# Substitutions in a minibinder against a DUF1993 domain-containing protein

The target was a DUF1993 domain-containing protein from leotiomyceta.

Target sequence: MSGISLYDVSVPVFTRGVESLKAILTKAEEHAASEGISADSYVGERLTESMLPLSFQVQVVSNTVKKFVWRVTGVEIEAWEDNETTMEQLKARLQKTLDLLASADAKAFQGKEETVVELQMGKQGSRNLPAKDYLLKYAIPNFFFHVQTAYCILRAKGVPLGKTDYLAAHLVGTQ

Starting binder sequence: GVKFDFNIKDLDEAIDDYAEKLKKKFPELVDPEEFKKDIQKELDKLMPYGDYEDDGIMTGFRVFALEKLKKYEEESEKLK

Computed backbone of the complex, before any changes:
């Protein structure tokens, strides 16, 4: 009878992921301070030339959440500028994302599991998916791909990040 | 700075719009066709599709465009 709702597997999951990423950026700031360098030097860093910088990773994390909420619930959300050049700006963007997730009404997700969502694929056109498939096959994998890429960029730059930093927010309340 | 027009949804149109704004701001430094080529070259390096599906390619364009804006601003200061 009682099952896991679309809300239960989306909004709290994204919330913990965004909290984790925000904590990871904070640890990067602490490390930069201890090294006598500006944390803003991390914003344009990338793992390799063919991948995009830390700023892009954070921006796509937030945009994935925004589009998920809009596409599933129909709630209009203003465009956020992709213009961050500082760690403070990236953290502010993540806080805006947390505020959006906190404002998401669980009732708006009820009965939406089969609602058709259009996923834009750029020049490849679009795909129509039930919202549950959009969430589980695209939004969640895409979200964590970019969270993890941000983690890796910072760890490769010497920030002392470990698995615990990534998992701590996800494990809150599991004592 | 030089603002993006978020109402433009087509990538090529967005690049053209920003290139013209850069030319107006830095007329001695910016060739709009060279800017467009440089942006397209950077986006082409993203052969792994997965980095920018959905409209993430627009975010990627903006990241690279802001990097170039910073360089134009720095170069413009040197010429003063």
């Amino acid at each position: 009878m009682s099952g896991i709702s679309l809300y239960d597997v989306s909004v709290p999951v994204f919330t913990r992921g965004v909290e984790s990423l925000k904590a990871i950026l904070t640890k990067a700031e602490e490390h930069a301070a201890s090294e006598g360098i500006s944390a803003d030097s991390y914003v344009g860093e990338r793992l390799t030339e063919s991948m995009l910088p830390l700023s892009f990773q954070v921006q796509v994390v937030s945009n994935t959440v925004k589009k998920f909420v809009w596409r599933v619930t129909g709630v209009e959300i203003e465009a956020w500028e992709d213009n961050e050049t500082t760690m403070e700006q990236l953290k502010a963007r993540l806080q805006k994302t947390l505020d959006l997730l906190a404002s998401a009404d669980a009732k708006a997700f009820q009965g939406k599991e089969e609602t058709v969502v259009e996923l834009q694929m750029g020049k490849q056109g679009s795909r129509n998916l039930p919202a549950k498939d959009y969430l589980l096959k695209y939004a969640i994998p895409n979200f964590f791909f970019h969270v993890q890429t941000a983690y890796c960029i910072l760890r490769a730059k010497g920030v002392p990040l470990g698995k615990t930093d990534y998992l701590a927010a996800h494990l809150v309340g599991t004592q | 700075g030089v603002k993006f027009d978020f109402n433009i949804k087509d990538l090529d149109e967005a690049i053209d719009d920003y290139a013209e704004k850069l030319k107006k701001k830095f007329p001695e430094l910016v060739d709009p066709e060279e800017f467009k080529k440089d942006i397209q070259k950077e986006l082409d390096k993203l052969m792994p599709y997965g980095d920018y599906e959905d409209d993430g390619i627009m975010t990627g364009f903006r990241v690279f465009a802001l990097e170039k804006l910073k360089k134009y601003e720095e170069e413009s200061e040197k010429l003063k």

All structures were computed, and each reported effect reflects a model's assessment of the predicted interface, with nothing measured.

## 1. L66Y

With L66Y, predicted binding held, and the starting design was kept. In the binder's third helix, Leu66 had rested against target Asn83, and tyrosine kept that contact while reaching target Thr85. The added reach brought no net benefit, perhaps because other contacts lapsed, including the salt bridge from binder Glu67 to target Arg46.

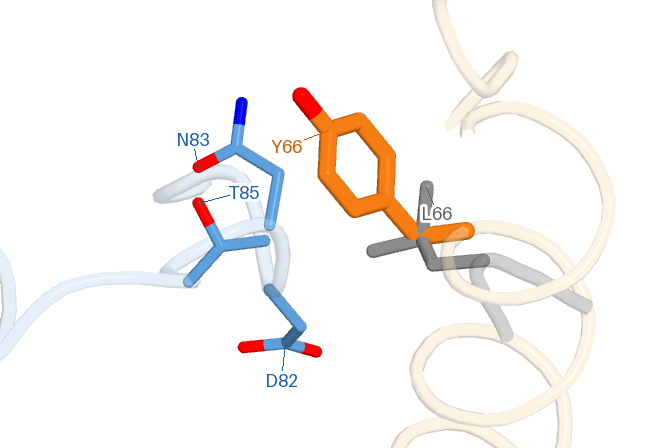
L66Y, with the old side chain in gray, the new one in orange, and target Asp82, Asn83 and Thr85 in blue. The close-ups each come from a single predicted structure, whose polar contacts are dashed; the text follows the consensus of the predictions, so the two can differ.

## 2. E53L

For the E53L variant, the computed strength of binding persisted, and the substitution was not carried forward. Glu53, in the binder loop before the third helix, had touched target Met121. Leucine lay against target Leu52 and Phe56 instead, apparently an even trade despite their hydrophobic character.

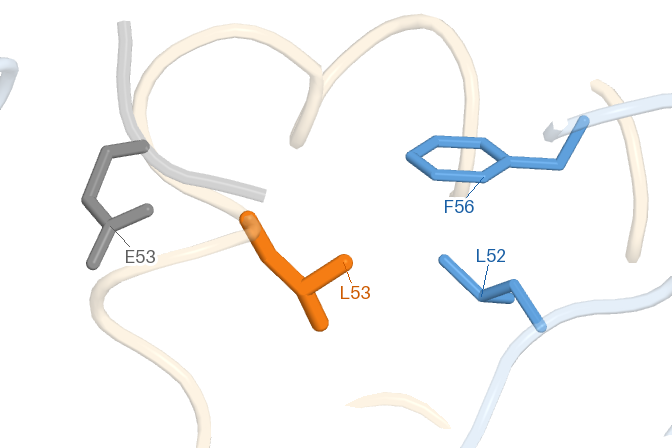
E53L near target Leu52 and Phe56, with the old binder laid onto the new pose.

## 3. D51F

The likely effect of D51F was that binding became neither stronger nor weaker, so the starting design stayed. Asp51, in the same binder loop, had only grazed the target. Phenylalanine settled against target Met121 and Tyr138, but binder Glu53 lost its own contact with that methionine, which may have offset any gain.

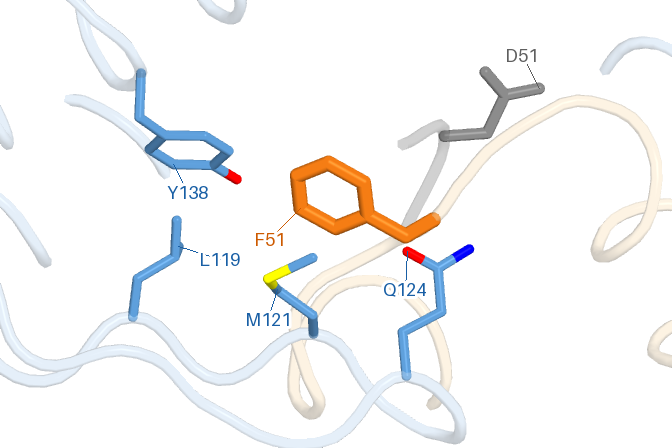
D51F among target Leu119, Met121, Gln124 and Tyr138, with the old binder superimposed on the new pose.

## 4. D51T

D51T yielded a binder predicted to be equivalent to the starting design and was set aside. Threonine made no consistent contact with the target, which suggested that the glancing contacts of binder Asp51 had contributed little.

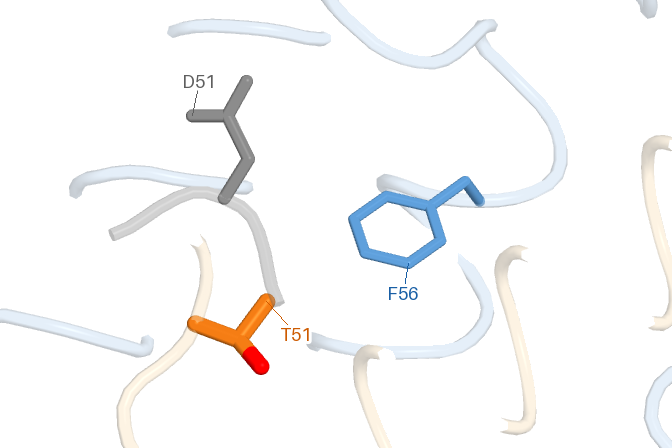
D51T and target Phe56, with the old binder overlaid on the new pose.

## 5. D51V

When D51V was modelled, binding held, and the starting design again remained. Unlike the loosely placed aspartate, valine leaned on target Met121, while binder Glu53 let go of it. As with phenylalanine, one loop residue seemed simply to take over a contact from another.

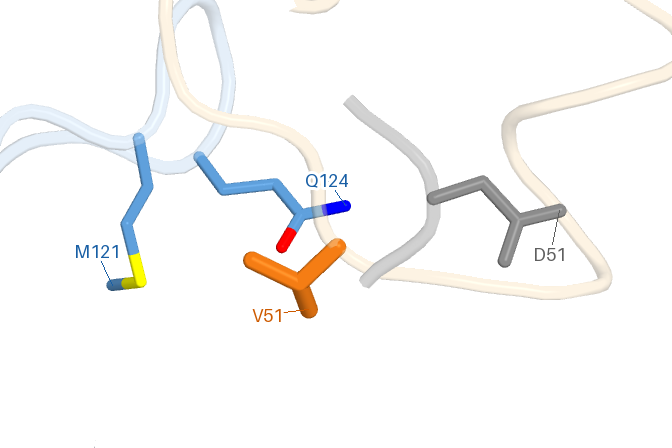
D51V beside target Met121 and Gln124, with the old binder laid onto the new pose.

## 6. F6K

For the F6K variant, the predicted strength of binding grew greatly, making it the best design so far. Phe6, in a loop near the binder's N-terminus, had contacted only target Glu81. Lysine lay along target Ala79, Trp80 and Glu81 and hydrogen-bonded to the Ala79 backbone.

Binder Phe4 also gained packing and a backbone hydrogen bond with target Glu81, and binder Arg62 bonded to the backbone of target Trp80. A flexible, positive side chain probably suited this acidic target loop better than an aromatic ring and helped nearby binder residues settle against it.

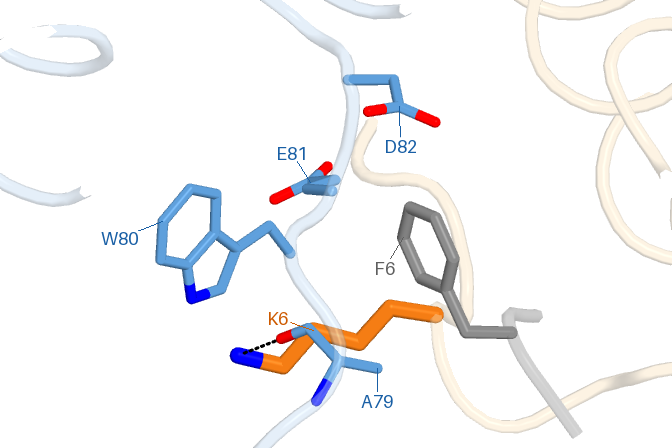
F6K alongside target Ala79, Trp80, Glu81 and Asp82.

## 7. F4K

The expected effect of F4K, added to the F6K design, was much weaker binding, and it was dropped. Binder Phe4 had lain against target Glu81 and Asn83, with its backbone hydrogen-bonded to the glutamate. Lysine lost all of this and only brushed target Trp70, while binder Lys6 and Arg62 also lost contacts with the acidic loop. Positive charge alone therefore seemed insufficient in this region.

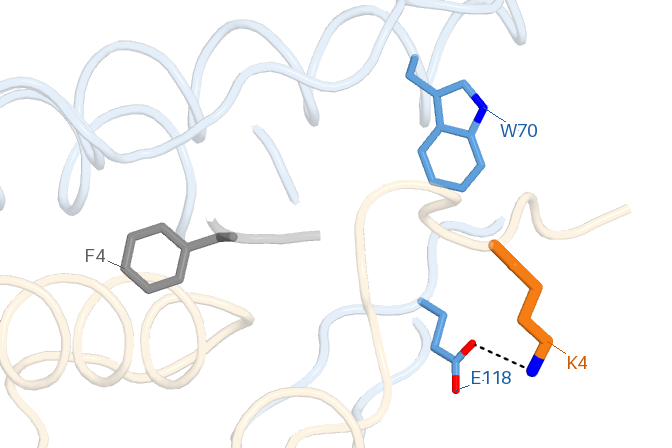
F4K with target Trp70 and Glu118, the old binder superimposed on the new pose.

## 8. E53L

E53L, applied this time to the F6K design, yielded an equivalent binder in the prediction and was not kept. Here binder Glu53 had only skimmed target Val60, Tyr138 and Asn142. Leucine contacted target Met121, and its backbone hydrogen-bonded to target Tyr138. The contacts did not explain why these additions brought no gain.

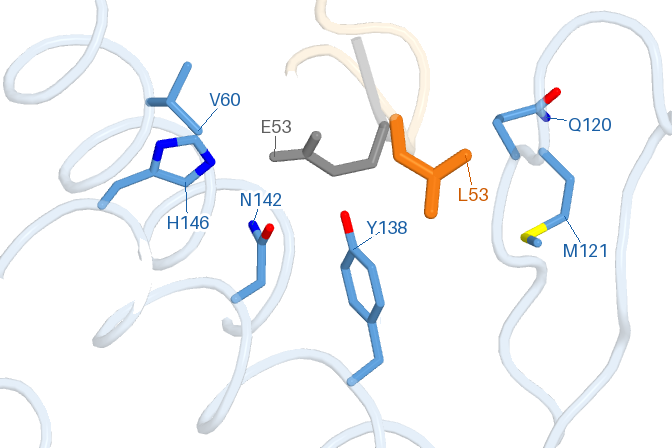
E53L among target Val60, Met121, Tyr138 and Asn142.

## 9. D51G

With D51G, computed binding held, and the F6K design stayed. Binder Asp51 had made marginal contact with target Ser50, Met51 and Phe56, and glycine made none that lasted. The side chain at this loop position appeared dispensable.

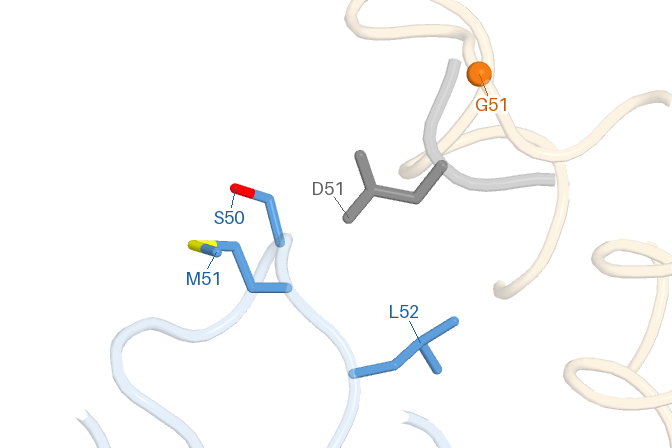
D51G near target Ser50, Met51 and Leu52.

## 10. R62K

For the R62K variant, the modelled strength of binding shrank sharply, so arginine was retained. From the binder's third helix, Arg62 had formed a salt bridge with target Asp82 and hydrogen bonds to the backbone of target Trp80 and Glu81. Lysine kept the charge but scarcely reached the aspartate, and binder Phe4 and Lys6 lost contacts too. Arginine's broad guanidinium group can donate hydrogen bonds in several directions, which probably helped hold this cluster together.

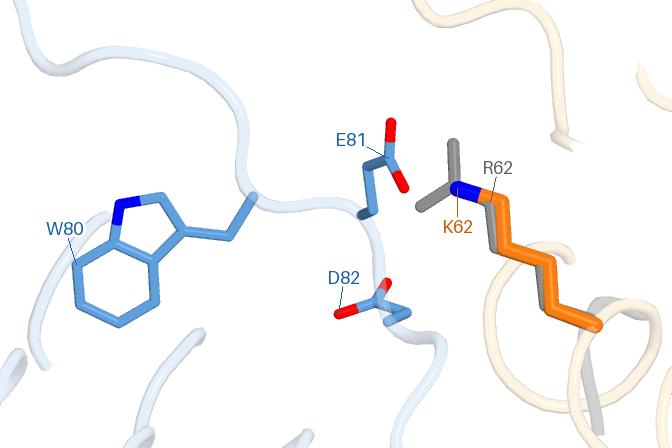
R62K facing target Trp80, Glu81 and Asp82.

## 11. V63T

V63T was predicted to leave binding neither stronger nor weaker and was not carried forward. Val63, in the binder's third helix, had sat against target Pro53 and Phe56. Threonine, similar in shape but more polar, kept only the proline contact, a loss the interface seemed to tolerate.

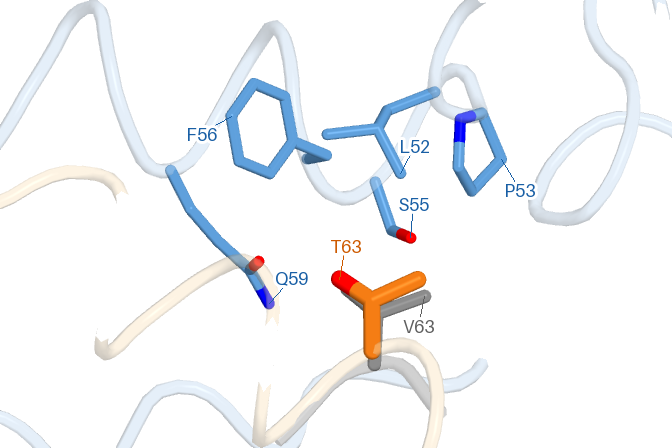
V63T among target Leu52, Pro53, Ser55, Phe56 and Gln59.

## 12. F4L

F4L yielded a binder predicted to be looser than the F6K design and was discarded. Leucine found no stable contact where binder Phe4 had met target Glu81 and Asn83, and binder Arg62 lost its hydrogen bonds to the target backbone. Taken with F4K, this suggested that the size or flat face of the ring mattered beyond hydrophobicity alone.

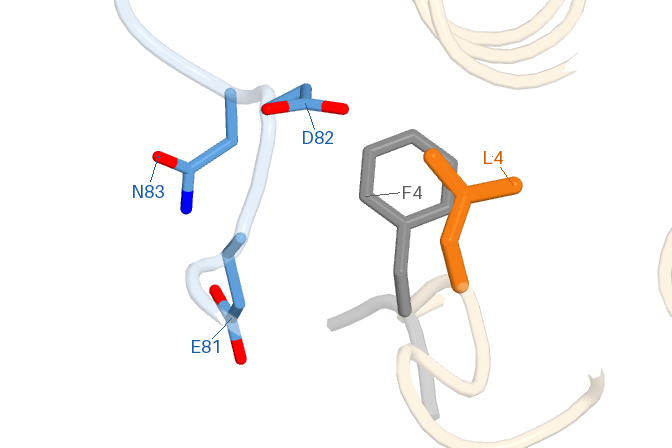
F4L beside target Glu81, Asp82 and Asn83.

## 13. G56E

With G56E, predicted binding improved, and F6K/G56E became the best design so far. Gly56, early in the binder's third helix, had hardly touched target Phe56. Glutamate extended against target Val60, formed a salt bridge with target Lys67 and hydrogen-bonded to target Asn142. Nearby, the salt bridge to target Arg71 passed from binder Asp54 to binder Glu53. Placing a carboxylate beside this basic patch was a plausible source of the gain.

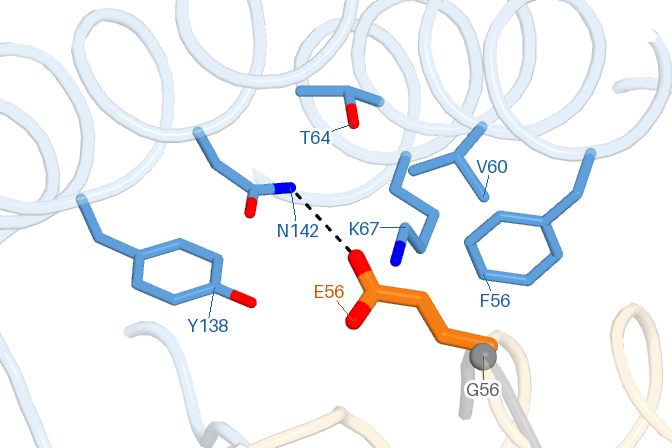
G56E among target Phe56, Val60, Lys67 and Asn142.

## 14. F64L

For the F64L variant, the computed strength of binding grew, and F6K/G56E/F64L became the best design so far. Phe64, in the binder's third helix, had pressed against target Leu52, whereas leucine only grazed that residue and target Arg46, so its own contacts did not explain the gain.

Elsewhere, binder Leu46 gained contact with target Ser50 and Met51, and binder Met47 with target Leu52, although binder Tyr49 and Asp51 lost contacts. The smaller side chain may have let neighboring parts of the binder fit better against this target loop.

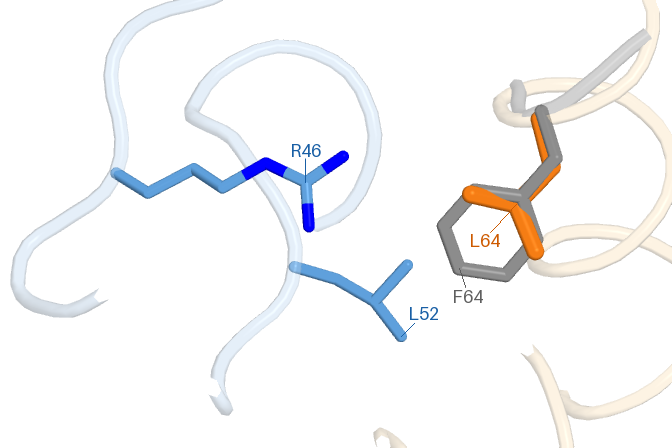
F64L near target Arg46 and Leu52.

## 15. E67D

The expected effect of E67D was no real change in binding, and glutamate stayed. Glu67, in the binder's third helix, had formed a salt bridge with target Arg46, which the shorter aspartate scarcely reached. That ion pair apparently added little, as is common for salt bridges exposed to water.

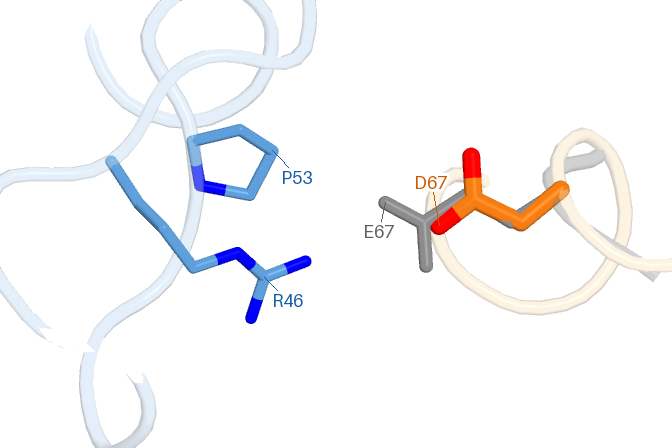
E67D with target Arg46 and Pro53.

## 16. R62A

R62A, applied to the best design so far, yielded a looser binder in the model and was rejected. Alanine gave up the packing and salt bridge between binder Arg62 and target Asp82. Binder Phe4 also came away from target Glu81, and binder Lys6 lost its hydrogen bond to target Ala79. As with R62K, the losses suggested that the arginine supported the binder's N-terminal loop.

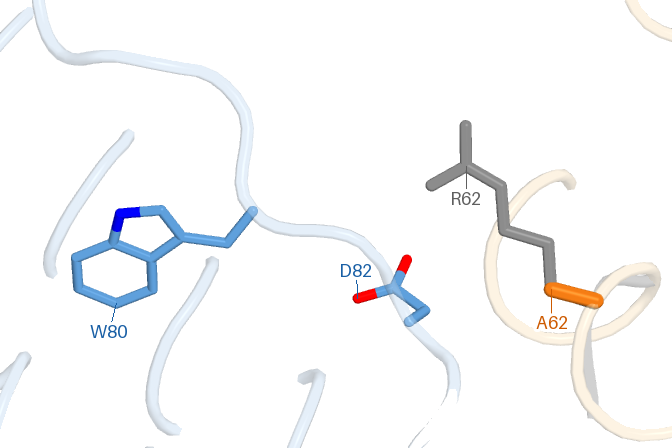
R62A facing target Trp80 and Asp82.

## 17. D51E

With D51E, predicted binding held, and the substitution was not kept. Like the aspartate before it, binder Glu51 made only slight contact with target Met121. Binder Tyr49 gained hydrogen bonds to the backbone of target Lys123 and Gln124, without evident benefit.

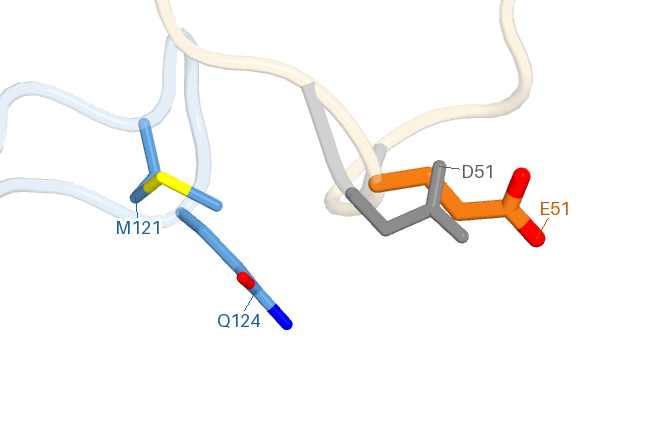
D51E near target Met121 and Gln124.

## 18. E56D

For the E56D variant, the modelled strength of binding persisted, and binder Glu56 was retained. Aspartate preserved the contact with target Val60 and the salt bridge to target Lys67, while its hydrogen bond went to target Asn63 in place of Asn142. The negative charge seemed to matter more than side-chain length or the particular hydrogen-bond partner.

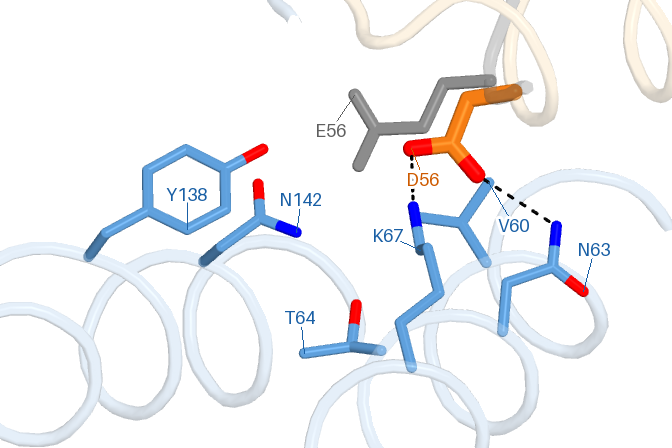
E56D among target Val60, Asn63, Lys67 and Asn142.

## The final design

The best design overall was F6K/G56E/F64L. It was predicted to bind far better than the start, and its interface was modelled with confidence.

Final binder sequence: GVKFDKNIKDLDEAIDDYAEKLKKKFPELVDPEEFKKDIQKELDKLMPYGDYEDDEIMTGFRVLALEKLKKYEEESEKLK

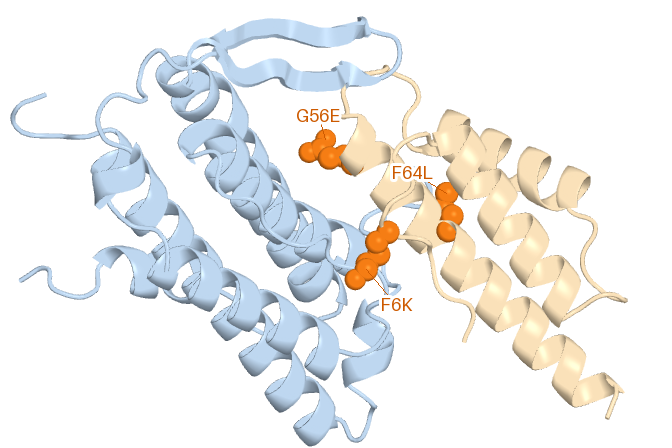
The final complex, with the target in pale blue, the binder in pale orange and the side chains changed by F6K/G56E/F64L as orange spheres.

## What this target wants from a binder

The predictions most strongly favored a grip on the target's acidic loop from Ala79 to Asn83. They preferred an aromatic phenylalanine at binder position 4, a lysine at 6 that reached the target backbone, and an arginine at 62 paired with target Asp82. These residues appeared to act together, since changing one altered the contacts of the others.

Near target Lys67, the predictions favored an acidic side chain at binder position 56, with glutamate and aspartate serving about equally. Binder Glu53 and Asp55 also paired with that lysine in the final model, although Glu53 had been replaceable in earlier designs and Asp55 was never varied. Around target Leu52 and Phe56, binder Leu46, Met47 and Val63 supplied hydrophobic contact, and leucine was preferred to the bulkier phenylalanine at binder position 64.

The predictions argued against replacing binder Phe4 or Arg62, even with the chemically similar leucine and lysine, respectively. Binder positions 51, 53, 63, 66 and 67 tolerated the substitutions tried, but new contacts there did not improve predicted binding.